The target is a BTB domain-containing protein from the fungus Mycena kentingensis, and the sequence used here may represent one domain of it. The modelled binding site combines a helical surface with an adjoining strand and loops, presenting hydrophobic side chains among polar and charged ones.

The target sequence is: MSDAPPTKRRREDENAEEPITGSSDYWFDDGNIILQAESTQFRVAKSMLTKHSSVFRDMFTVPTPAGEPIVEGCHVVFLPGDTAKDWTHLLSVMYSRYLK

The starting design is an 87-residue minibinder: GIEVWPREEAEELKKRLAIESRRRGGFGPGYRVYDIEEDPEDELIDALALVSRGRYVLIAKRKKEFSKRTLELLSRRFPNLILVEPQ

The predicted pose of the binder on its target:
Amino acid sequence: MSDAPPTKRRREDENAEEPITGSSDYWFDDGNIILQAESTQFRVAKSMLTKHSSVFRDMFTVPTPAGEPIVEGCHVVFLPGDTAKDWTHLLSVMYSRYLK
Amino acid sequence: GIEVWPREEAEELKKRLAIESRRRGGFGPGYRVYDIEEDPEDELIDALALVSRGRYVLIAKRKKEFSKRTLELLSRRFPNLILVEPQ
Repeated sequence: MSDAPPTKRRREDENAEEPITGSSDYWFDDGNIILQAESTQFRVAKSMLTKHSSVFRDMFTVPTPAGEPIVEGCHVVFLPGDTAKDWTHLLSVMYSRYLK
Repeated sequence: GIEVWPREEAEELKKRLAIESRRRGGFGPGYRVYDIEEDPEDELIDALALVSRGRYVLIAKRKKEFSKRTLELLSRRFPNLILVEPQ
């Protein structure tokens, strides 16, 4: 007799953890990896990352454990300790020298 | 300050970081490794410094020595910097 707990009388974000959102600026349809810093996800090209960082090359060679999150067919790499603001800035430098 | 490492020592470190990343399923010990072939723009240096705060940084795959201006900026932005000899 405990199929469900009592519901609350209001649902305005009471169960909301900080929601995971996609970056509006760095969500590329042809991206093949997702980076997550804080609650922000970025869908980008692995080649852009590995061109500038062997750390990401190392991460991409790590065996994928069972149950690793997949979002839109892309694996998610968590960046603990990094901020979404700093990553947004880094991506802006890496992807565009001219904003068009 | 800046340390300069031979390519062989840098490859040994990168192999250890790769093995550790595989065992942990992700991020290795407090290092960041960047492959930067030619003098980077100031904006890239500043952005990398922000995401690399509190870590040792190794810059690899340089095709030639960076300019003196670039080396000075890197020294100011990265307190724990290792440069690999140019290829």

All structures and outcomes described here are computed predictions, with no affinity measurements behind them.

In the starting model, A18 and R22 of the binder's first helix rest against target D58 and the target V62–P63 loop, respectively. Binder F27, in the following loop, and V33, in the second strand, both meet target V55, while binder V33 and D35 form hydrogen bonds along target H52–S54. The binder's second helix lays L44, A47, L48 and V51 across target W87, L90 and V93. Binder R32, R53 and R55 add salt bridges to target D82 and D86. Every substitution is made in the binder, and each design is built from and compared with the current lead, initially this starting design.

The first design combines V33→T with V51→N and ranks lower than the start. V33 originally lies against target V55, and V51 against target D86, W87 and L90. Threonine keeps the branched shape of valine but introduces a hydroxyl, and asparagine brings an amide, so both plausibly carry a cost when removed from water onto a largely nonpolar surface. The variant cannot be placed reliably on the target, and neither substitution is kept.

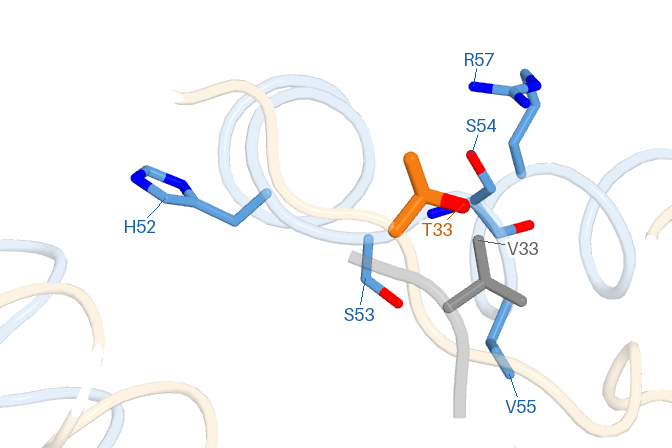
V33→T is overlaid on the earlier pose near target H52, S53, S54 and V55, with the old side chain in gray, the new one in orange and target residues in blue. In every panel, a dashed line is a polar contact in that particular model; a bond that most other predictions lack is treated as absent in the text.

Pairing K15→R with L44→M is expected to enhance affinity. Position 15, in the first helix, has no persistent target contact with either side chain. In the second helix, L44 touches target V93, whereas M44 reaches both V93 and M94. The longer, more flexible methionine may fit this hydrophobic patch better, although its effect is not separated from that of the arginine. This design becomes the current lead.

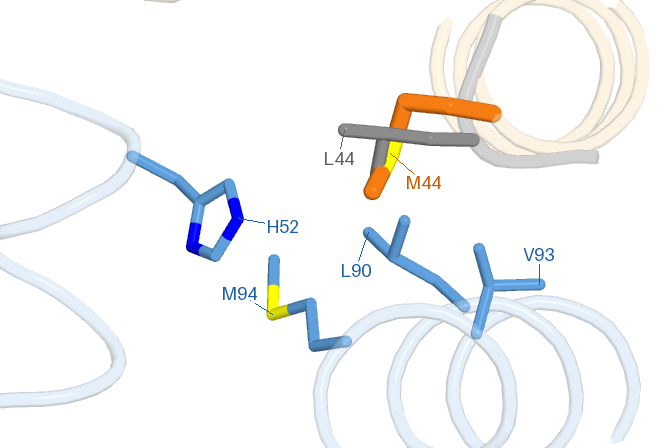
L44→M is shown with target H52, L90, V93 and M94.

A design carrying A18→M and R22→Y, both in the first helix, is computed to be strongly unfavorable. In the lead, A18 fits against target D58 and M59. R22 extends along the target V62–P65 loop, hydrogen bonds to T64 and the backbone of M59 and V62, and pairs with target E68. Tyrosine cannot reproduce that charged network, and methionine may crowd the space around position 18. With no dependable binding mode for the variant, either explanation remains possible.

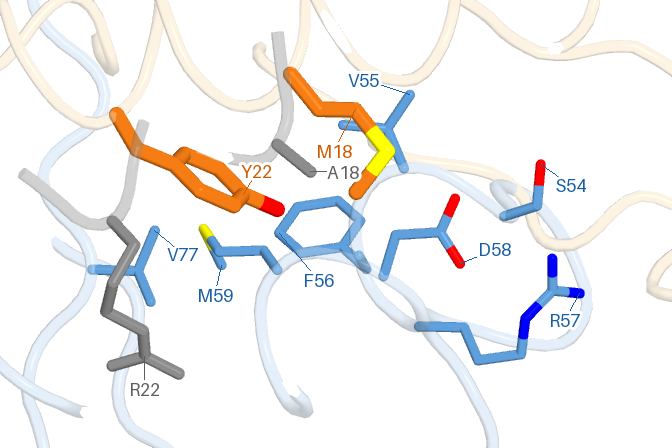
R22→Y and A18→M are overlaid on the earlier pose near target V55, D58, M59 and V77.

With K14→I and F27→E, the design ranks far lower. K14, in the first helix, hydrogen bonds to target S54 and lies against V55, though close to the like charge of target R57. F27 contacts target V55, F56 and L79, and its backbone bonds to that of F78. The new complex is too uncertain to interpret, but a carboxylate in this hydrophobic setting and the loss of the lysine hydrogen bond could outweigh any relief of repulsion.

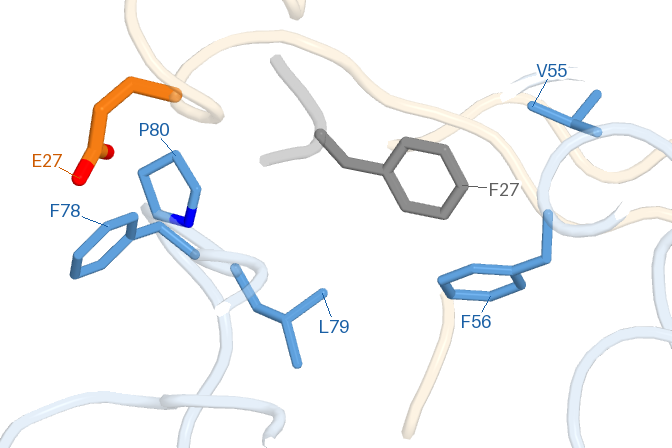
F27→E is overlaid on the earlier pose beside target V55, F56, F78 and L79.

The combination of A18→E and D35→F is expected to reduce affinity sharply. Glutamate puts a negative charge where alanine meets target D58 and M59. In the second strand, D35 bonds to the backbone of target H52 and forms hydrogen bonds with S54, and a phenyl ring has no polar atoms to replace its carboxylate. Both changes appear chemically mismatched, and the prediction settles on no clear arrangement of the two chains.

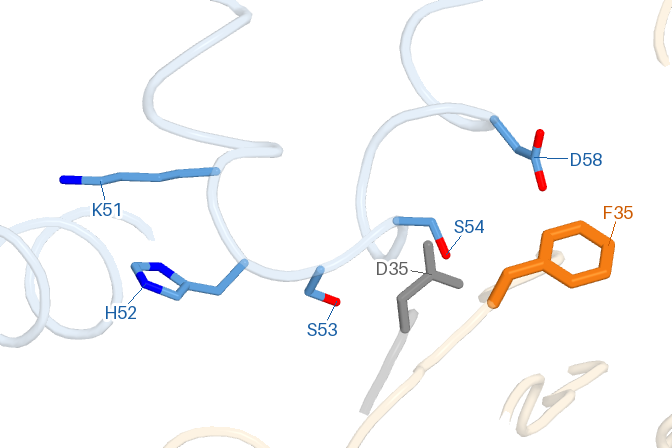
D35→F is shown with target K51, H52, S53, S54 and D58.

When R22→Y is joined by G25→L, the result is computed to be highly unfavorable. The arginine's network along the target loop is again given up. Binder G25 forms a backbone hydrogen bond with target F78, and leucine may resist the loop conformation that allows this close approach. No trustworthy placement emerges. The tyrosine is common to two large declines, which casts suspicion on it without isolating its effect.

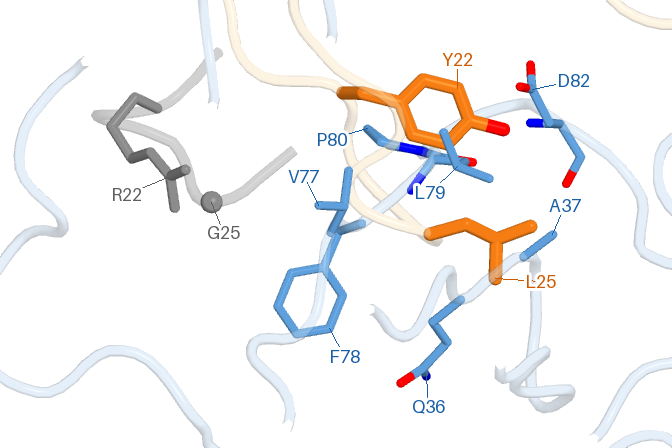
R22→Y and G25→L are overlaid on the earlier pose near target V77, F78, L79 and P80.

Introducing Y34→F and L50→P gives a design that ranks higher. The aromatic residue at strand position 34 only grazes the target before and after. In the second helix, L50 brushes target D86 and H89, whereas P50 sits against D86, and binder A47 gains contact with H89. The compact proline ring may let the helix seat differently, although binder R22 loses target P63 and M44 loses target M94. Binder K14 also no longer lies close to target R57. Both substitutions enter the current lead, their separate contributions unresolved.

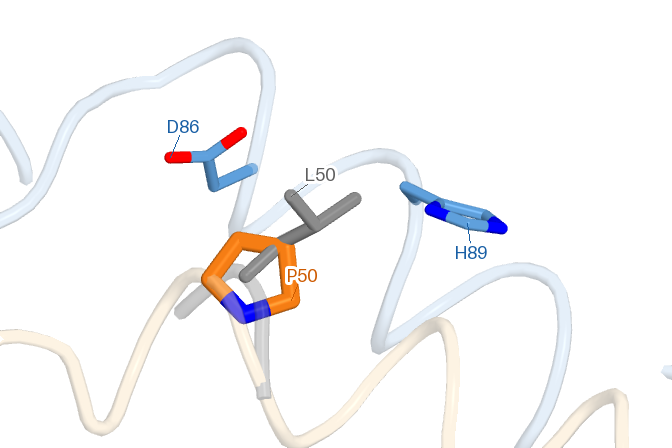
L50→P is shown beside target D86 and H89.

Together, A18→G, I19→M, M44→R and L48→I are expected to reduce affinity greatly. Glycine removes the methyl group facing target D58 and M59 and may loosen the first helix, while arginine brings charge to the hydrophobic contact with target V93. The other changes are chemically milder: I19 only skims target V62, and isoleucine alters the branching of the side chain facing target L90. The variant lacks a credible docked structure, so the loss cannot be assigned further.

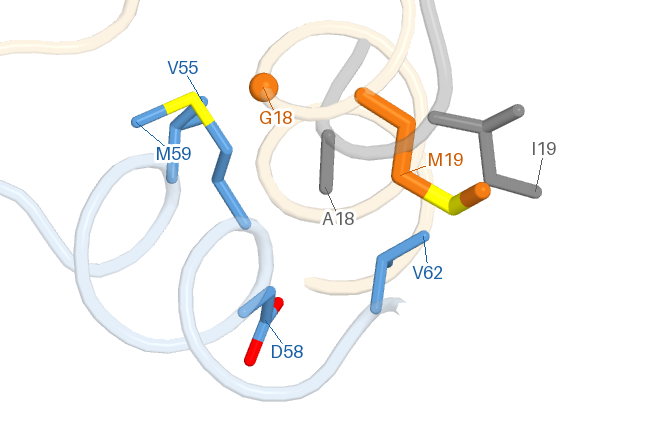
A18→G and I19→M are overlaid on the earlier pose near target V55, D58, M59 and V62.

The design with R22→S and E43→D ranks lower than the current lead. S22 still touches target V62, but lacks the arginine's hydrogen bond to the M59 backbone and its packing against M59 and P65. In the second helix, D43 preserves the salt bridge to target R97 while losing the glutamate's contact with V93. Both shorter side chains cover less of the target, suggesting that reach matters at one or both positions.

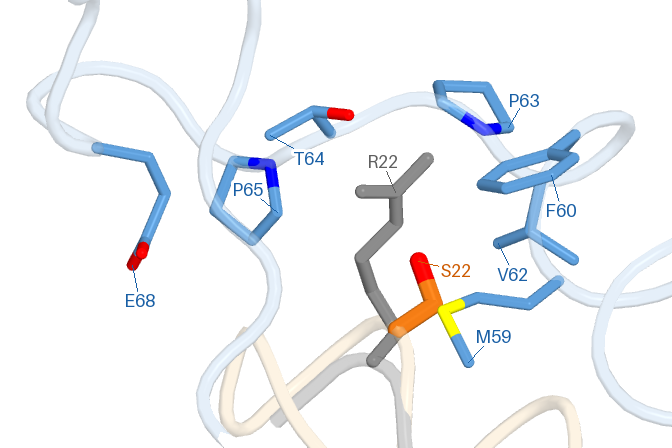
R22→S is shown with target M59, F60, V62, P63 and P65.

A design containing K14→S, A18→Y, D35→Y and E41→D is computed to be strongly unfavorable. S14 no longer reaches target S54 or V55, and Y18 meets target V62 instead of D58 and M59. Y35 makes only glancing contacts in place of the hydrogen bonds to target H52 and S54, while loop residue D41 retains the salt bridge to target R97. The binder shifts as a whole, perhaps to accommodate the bulky rings, and its F27 and A47 lose target F56 and H89, respectively.

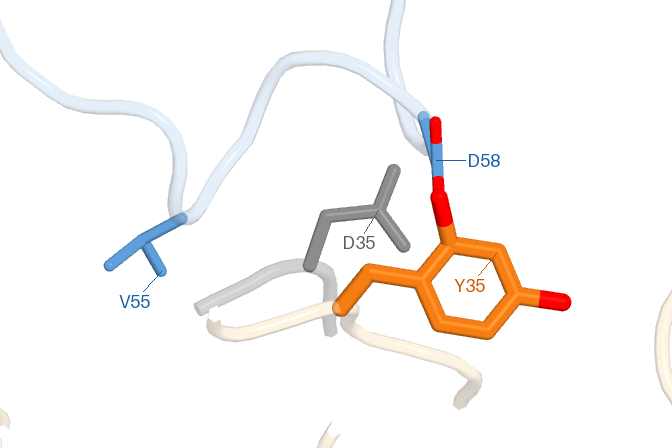
D35→Y is shown near target V55 and D58, with the old binder overlaid on the new pose.

Substituting L17→F and D46→Q is expected to reduce affinity. Position 17, in the first helix, rests on target V55 with either side chain, and position 46, in the second, remains at the fringe of target H89. Elsewhere, binder F27 gains target M59, and K14 approaches the like charge of target R57. That repulsion may contribute, but the contacts offer no clear explanation.

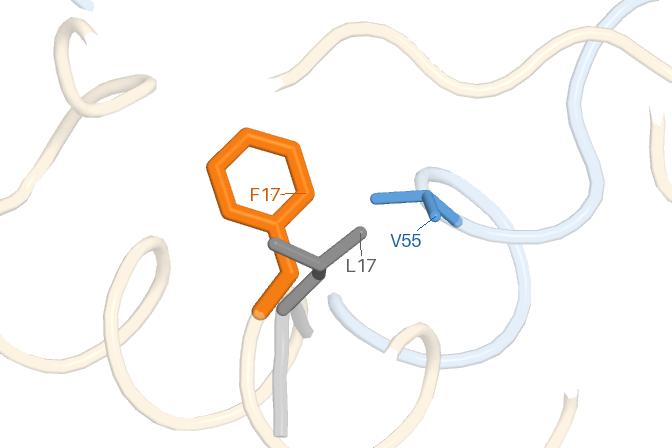
L17→F is shown beside target V55.

Combining G25→F with V51→E produces a design that ranks far lower. G25 lies at the edge of target V77 and F78, where a large ring may be hard to accommodate. V51 contacts target D86, W87 and L90, so glutamate would face both a like charge and hydrophobic neighbors. These are inferences from the lead, since the variant's position on the target is unresolved, but both polar replacements of V51 have now accompanied a decline.

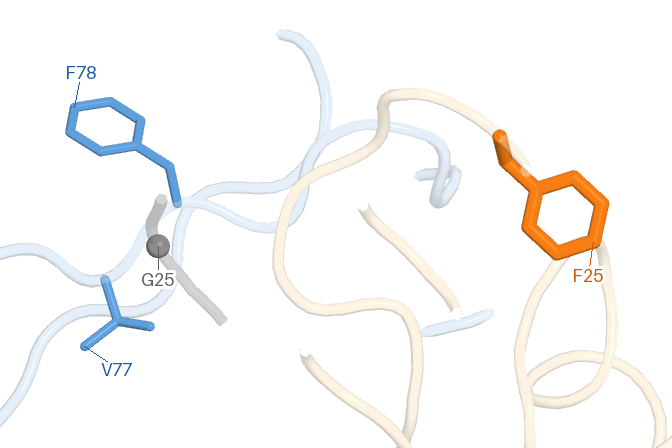
G25→F is overlaid on the earlier pose next to target V77 and F78.

The pair F27→P and S52→P is computed to be markedly unfavorable. P27 keeps the contact with target F56 and adds L79, while P52 just reaches target G81, where serine had no lasting contact. Binder P29 and F34 gain packing, but L48 loses target L90, V51 loses target D86 and R22 loses target P65. Proline lacks a backbone amide hydrogen, and at position 52 it may distort the end of the second helix, although this design alone cannot distinguish the two substitutions.

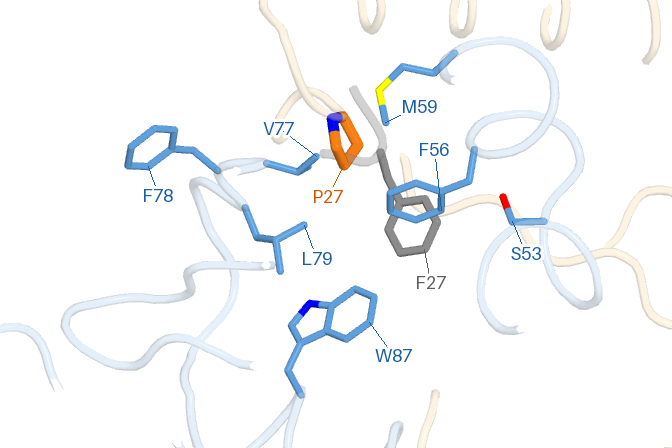
F27→P is shown among target F56, M59, F78, L79 and W87.

A design with S21→N, F27→P, I36→F and E41→Q is expected to enhance affinity. In the second strand, F36 rests against target H52, giving an aromatic contact where isoleucine had none. P27 meets target L79 in place of F56, N21 makes only a marginal contact from the first helix, and Q41 gives up the salt bridge to target R97. Binder M44 regains target M94, V51 trades target L90 for D82, and A47 loses target H89. All four substitutions pass into the current lead, with no single one demonstrably responsible. Because P27 is tolerated here, S52→P becomes the likelier cause of the preceding decline.

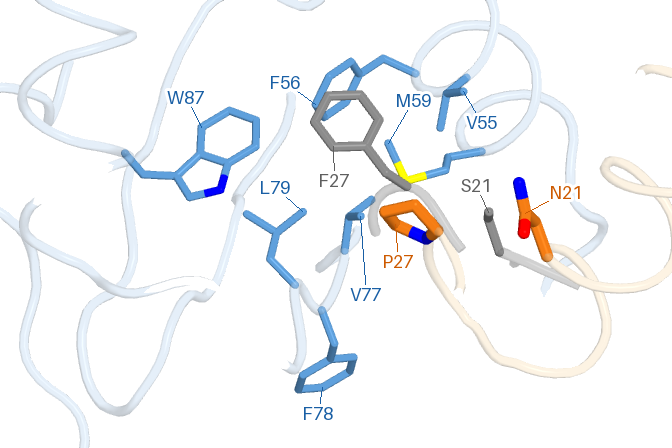
F27→P and S21→N are shown with target V55, F56, M59 and L79.

Adding A60→S and E85→K is computed to be favorable. Neither position 60, in the third strand, nor loop position 85 consistently touches the target before or after. Elsewhere, binder L17 and A18 gain contacts with target V55 and M59, respectively, binder K61 is no longer close to target R57, and V51 loses target D82. The effect is presumably indirect, and the contacts do not establish its origin. This design becomes the current lead.

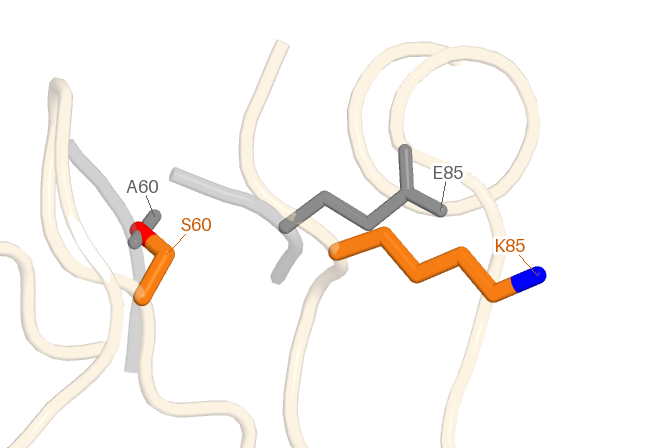
A60→S and E85→K are shown, with no target residue near enough to be drawn.

With R23→E and V33→I, the design ranks lower. E23, in the first helix, loses the arginine's faint contact with target P65. I33 preserves both the backbone hydrogen bond to target S53 and the packing against V55. However, binder K14 and L17 lose target V55, and A18 loses target M59, even as binder F34 and D35 gain contacts with target S53 and R57. The extra bulk of isoleucine may displace the first helix, though the charge reversal could also contribute.

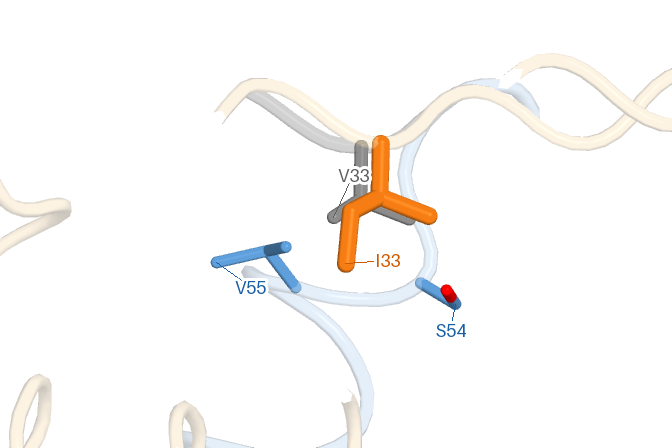
V33→I is shown beside target S54 and V55.

The substitutions G25→A and A47→L are expected to reduce affinity severely. In the lead, G25 bonds to the backbone of target F78, and A47 nestles against target L90 and V93. Both sites may leave little room for additional atoms, even hydrophobic ones. The model gives no reliable complex from which to judge which enlargement matters more.

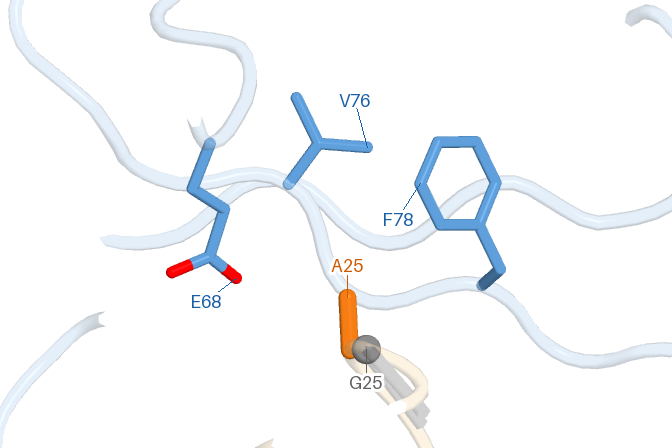
G25→A is shown with target E68, V76 and F78.

A design pairing A18→M with V33→I ranks far lower. M18 retains target D58 but exchanges M59 for V62, while I33 keeps the valine's contacts with target S53 and V55. Binder K14 and L17 lose target V55, as in the other design containing I33, and the salt bridge from binder R53 to target D86 disappears. This recurrence is consistent with crowding around target V55, which the larger residue at position 18 may aggravate.

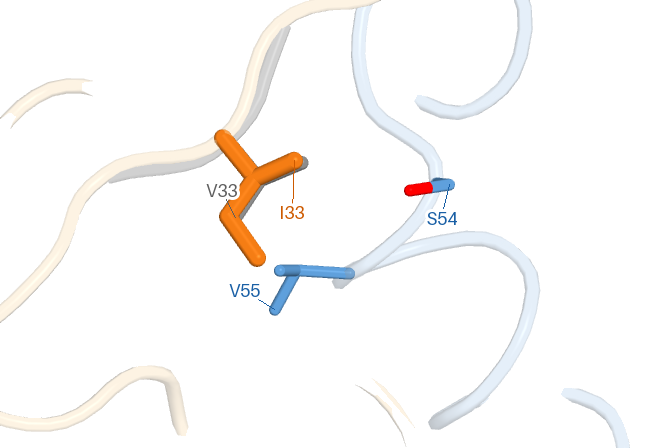
V33→I is shown with target S54 and V55.

Making K14→R and P27→A is computed to be unfavorable. R14 still lies against target V55 but brings its positive charge near target R57. A27 forms a backbone hydrogen bond with target F78 while losing the proline's packing against F56 and L79, and binder R53 loses its salt bridge to target D86. The new bond apparently does not offset the reduced packing and poorer electrostatics, and the current lead is retained.

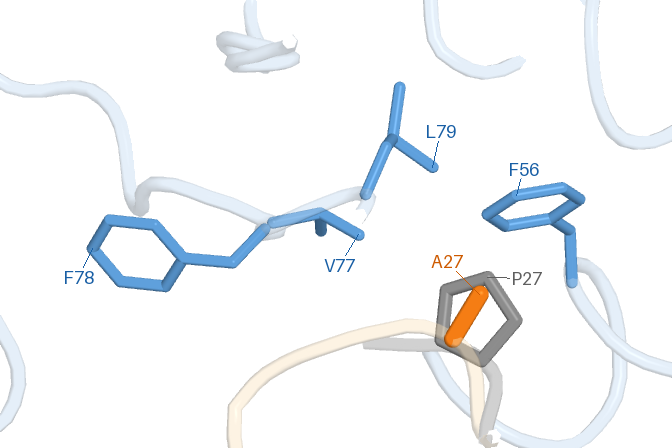
P27→A is shown with target F56, V77, F78 and L79.

The best design overall is the lead obtained on adding A60→S and E85→K, which also carries K15→R, S21→N, F27→P, Y34→F, I36→F, E41→Q, L44→M and L50→P. It ranks far higher than the start, and its interface is predicted with confidence.

Its sequence is: GIEVWPREEAEELKRRLAIENRRRGGPGPGYRVFDFEEDPQDEMIDALAPVSRGRYVLISKRKKEFSKRTLELLSRRFPNLILVKPQ

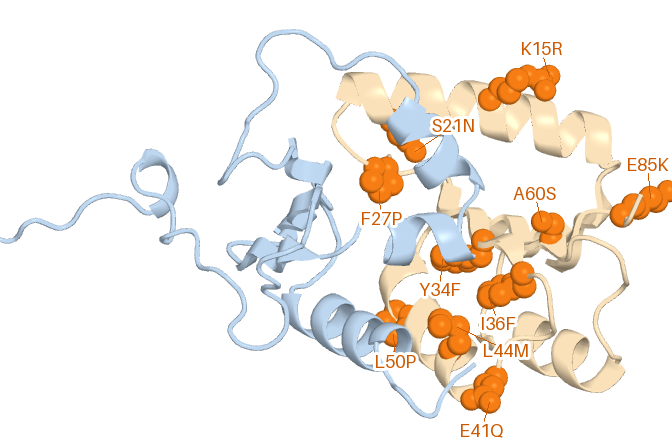
The whole final complex is shown with the target in pale blue, the binder in pale orange and the side chains that differ from the start as orange spheres.

Because the substitutions come in groups, preferences at individual positions remain inferences. Against target W87, L90, V93 and M94, the predictions favor a nonpolar helical face on the binder: flexible M44, small A47, and aliphatic L48 and V51, with P50 beside target D86. Along target H52–V55, they favor a binder strand with compact V33, hydrogen-bonding D35 and aromatic F36. The preferred first helix places K14 and L17 on target V55, alanine at position 18 against target D58 and M59, and the long hydrogen-bond donor R22 along target M59–P65. In the binder's loops, G25 meets the backbone of target F78 and P27 covers target F56 and L79. Binder R32, R53 and R55, which are never varied, complement target D82 and D86.

The predictions disfavor designs that add bulk at binder positions 18, 25 or 47, replace R22, V33 or D35, or place proline at position 52. They likewise argue against charge at the hydrophobic contacts made by positions 27, 44 and 51. Overall, they favor extending nonpolar contact where there appears to be room, as at positions 36 and 44, while preserving the small residues and hydrogen bonds that let the two chains approach closely.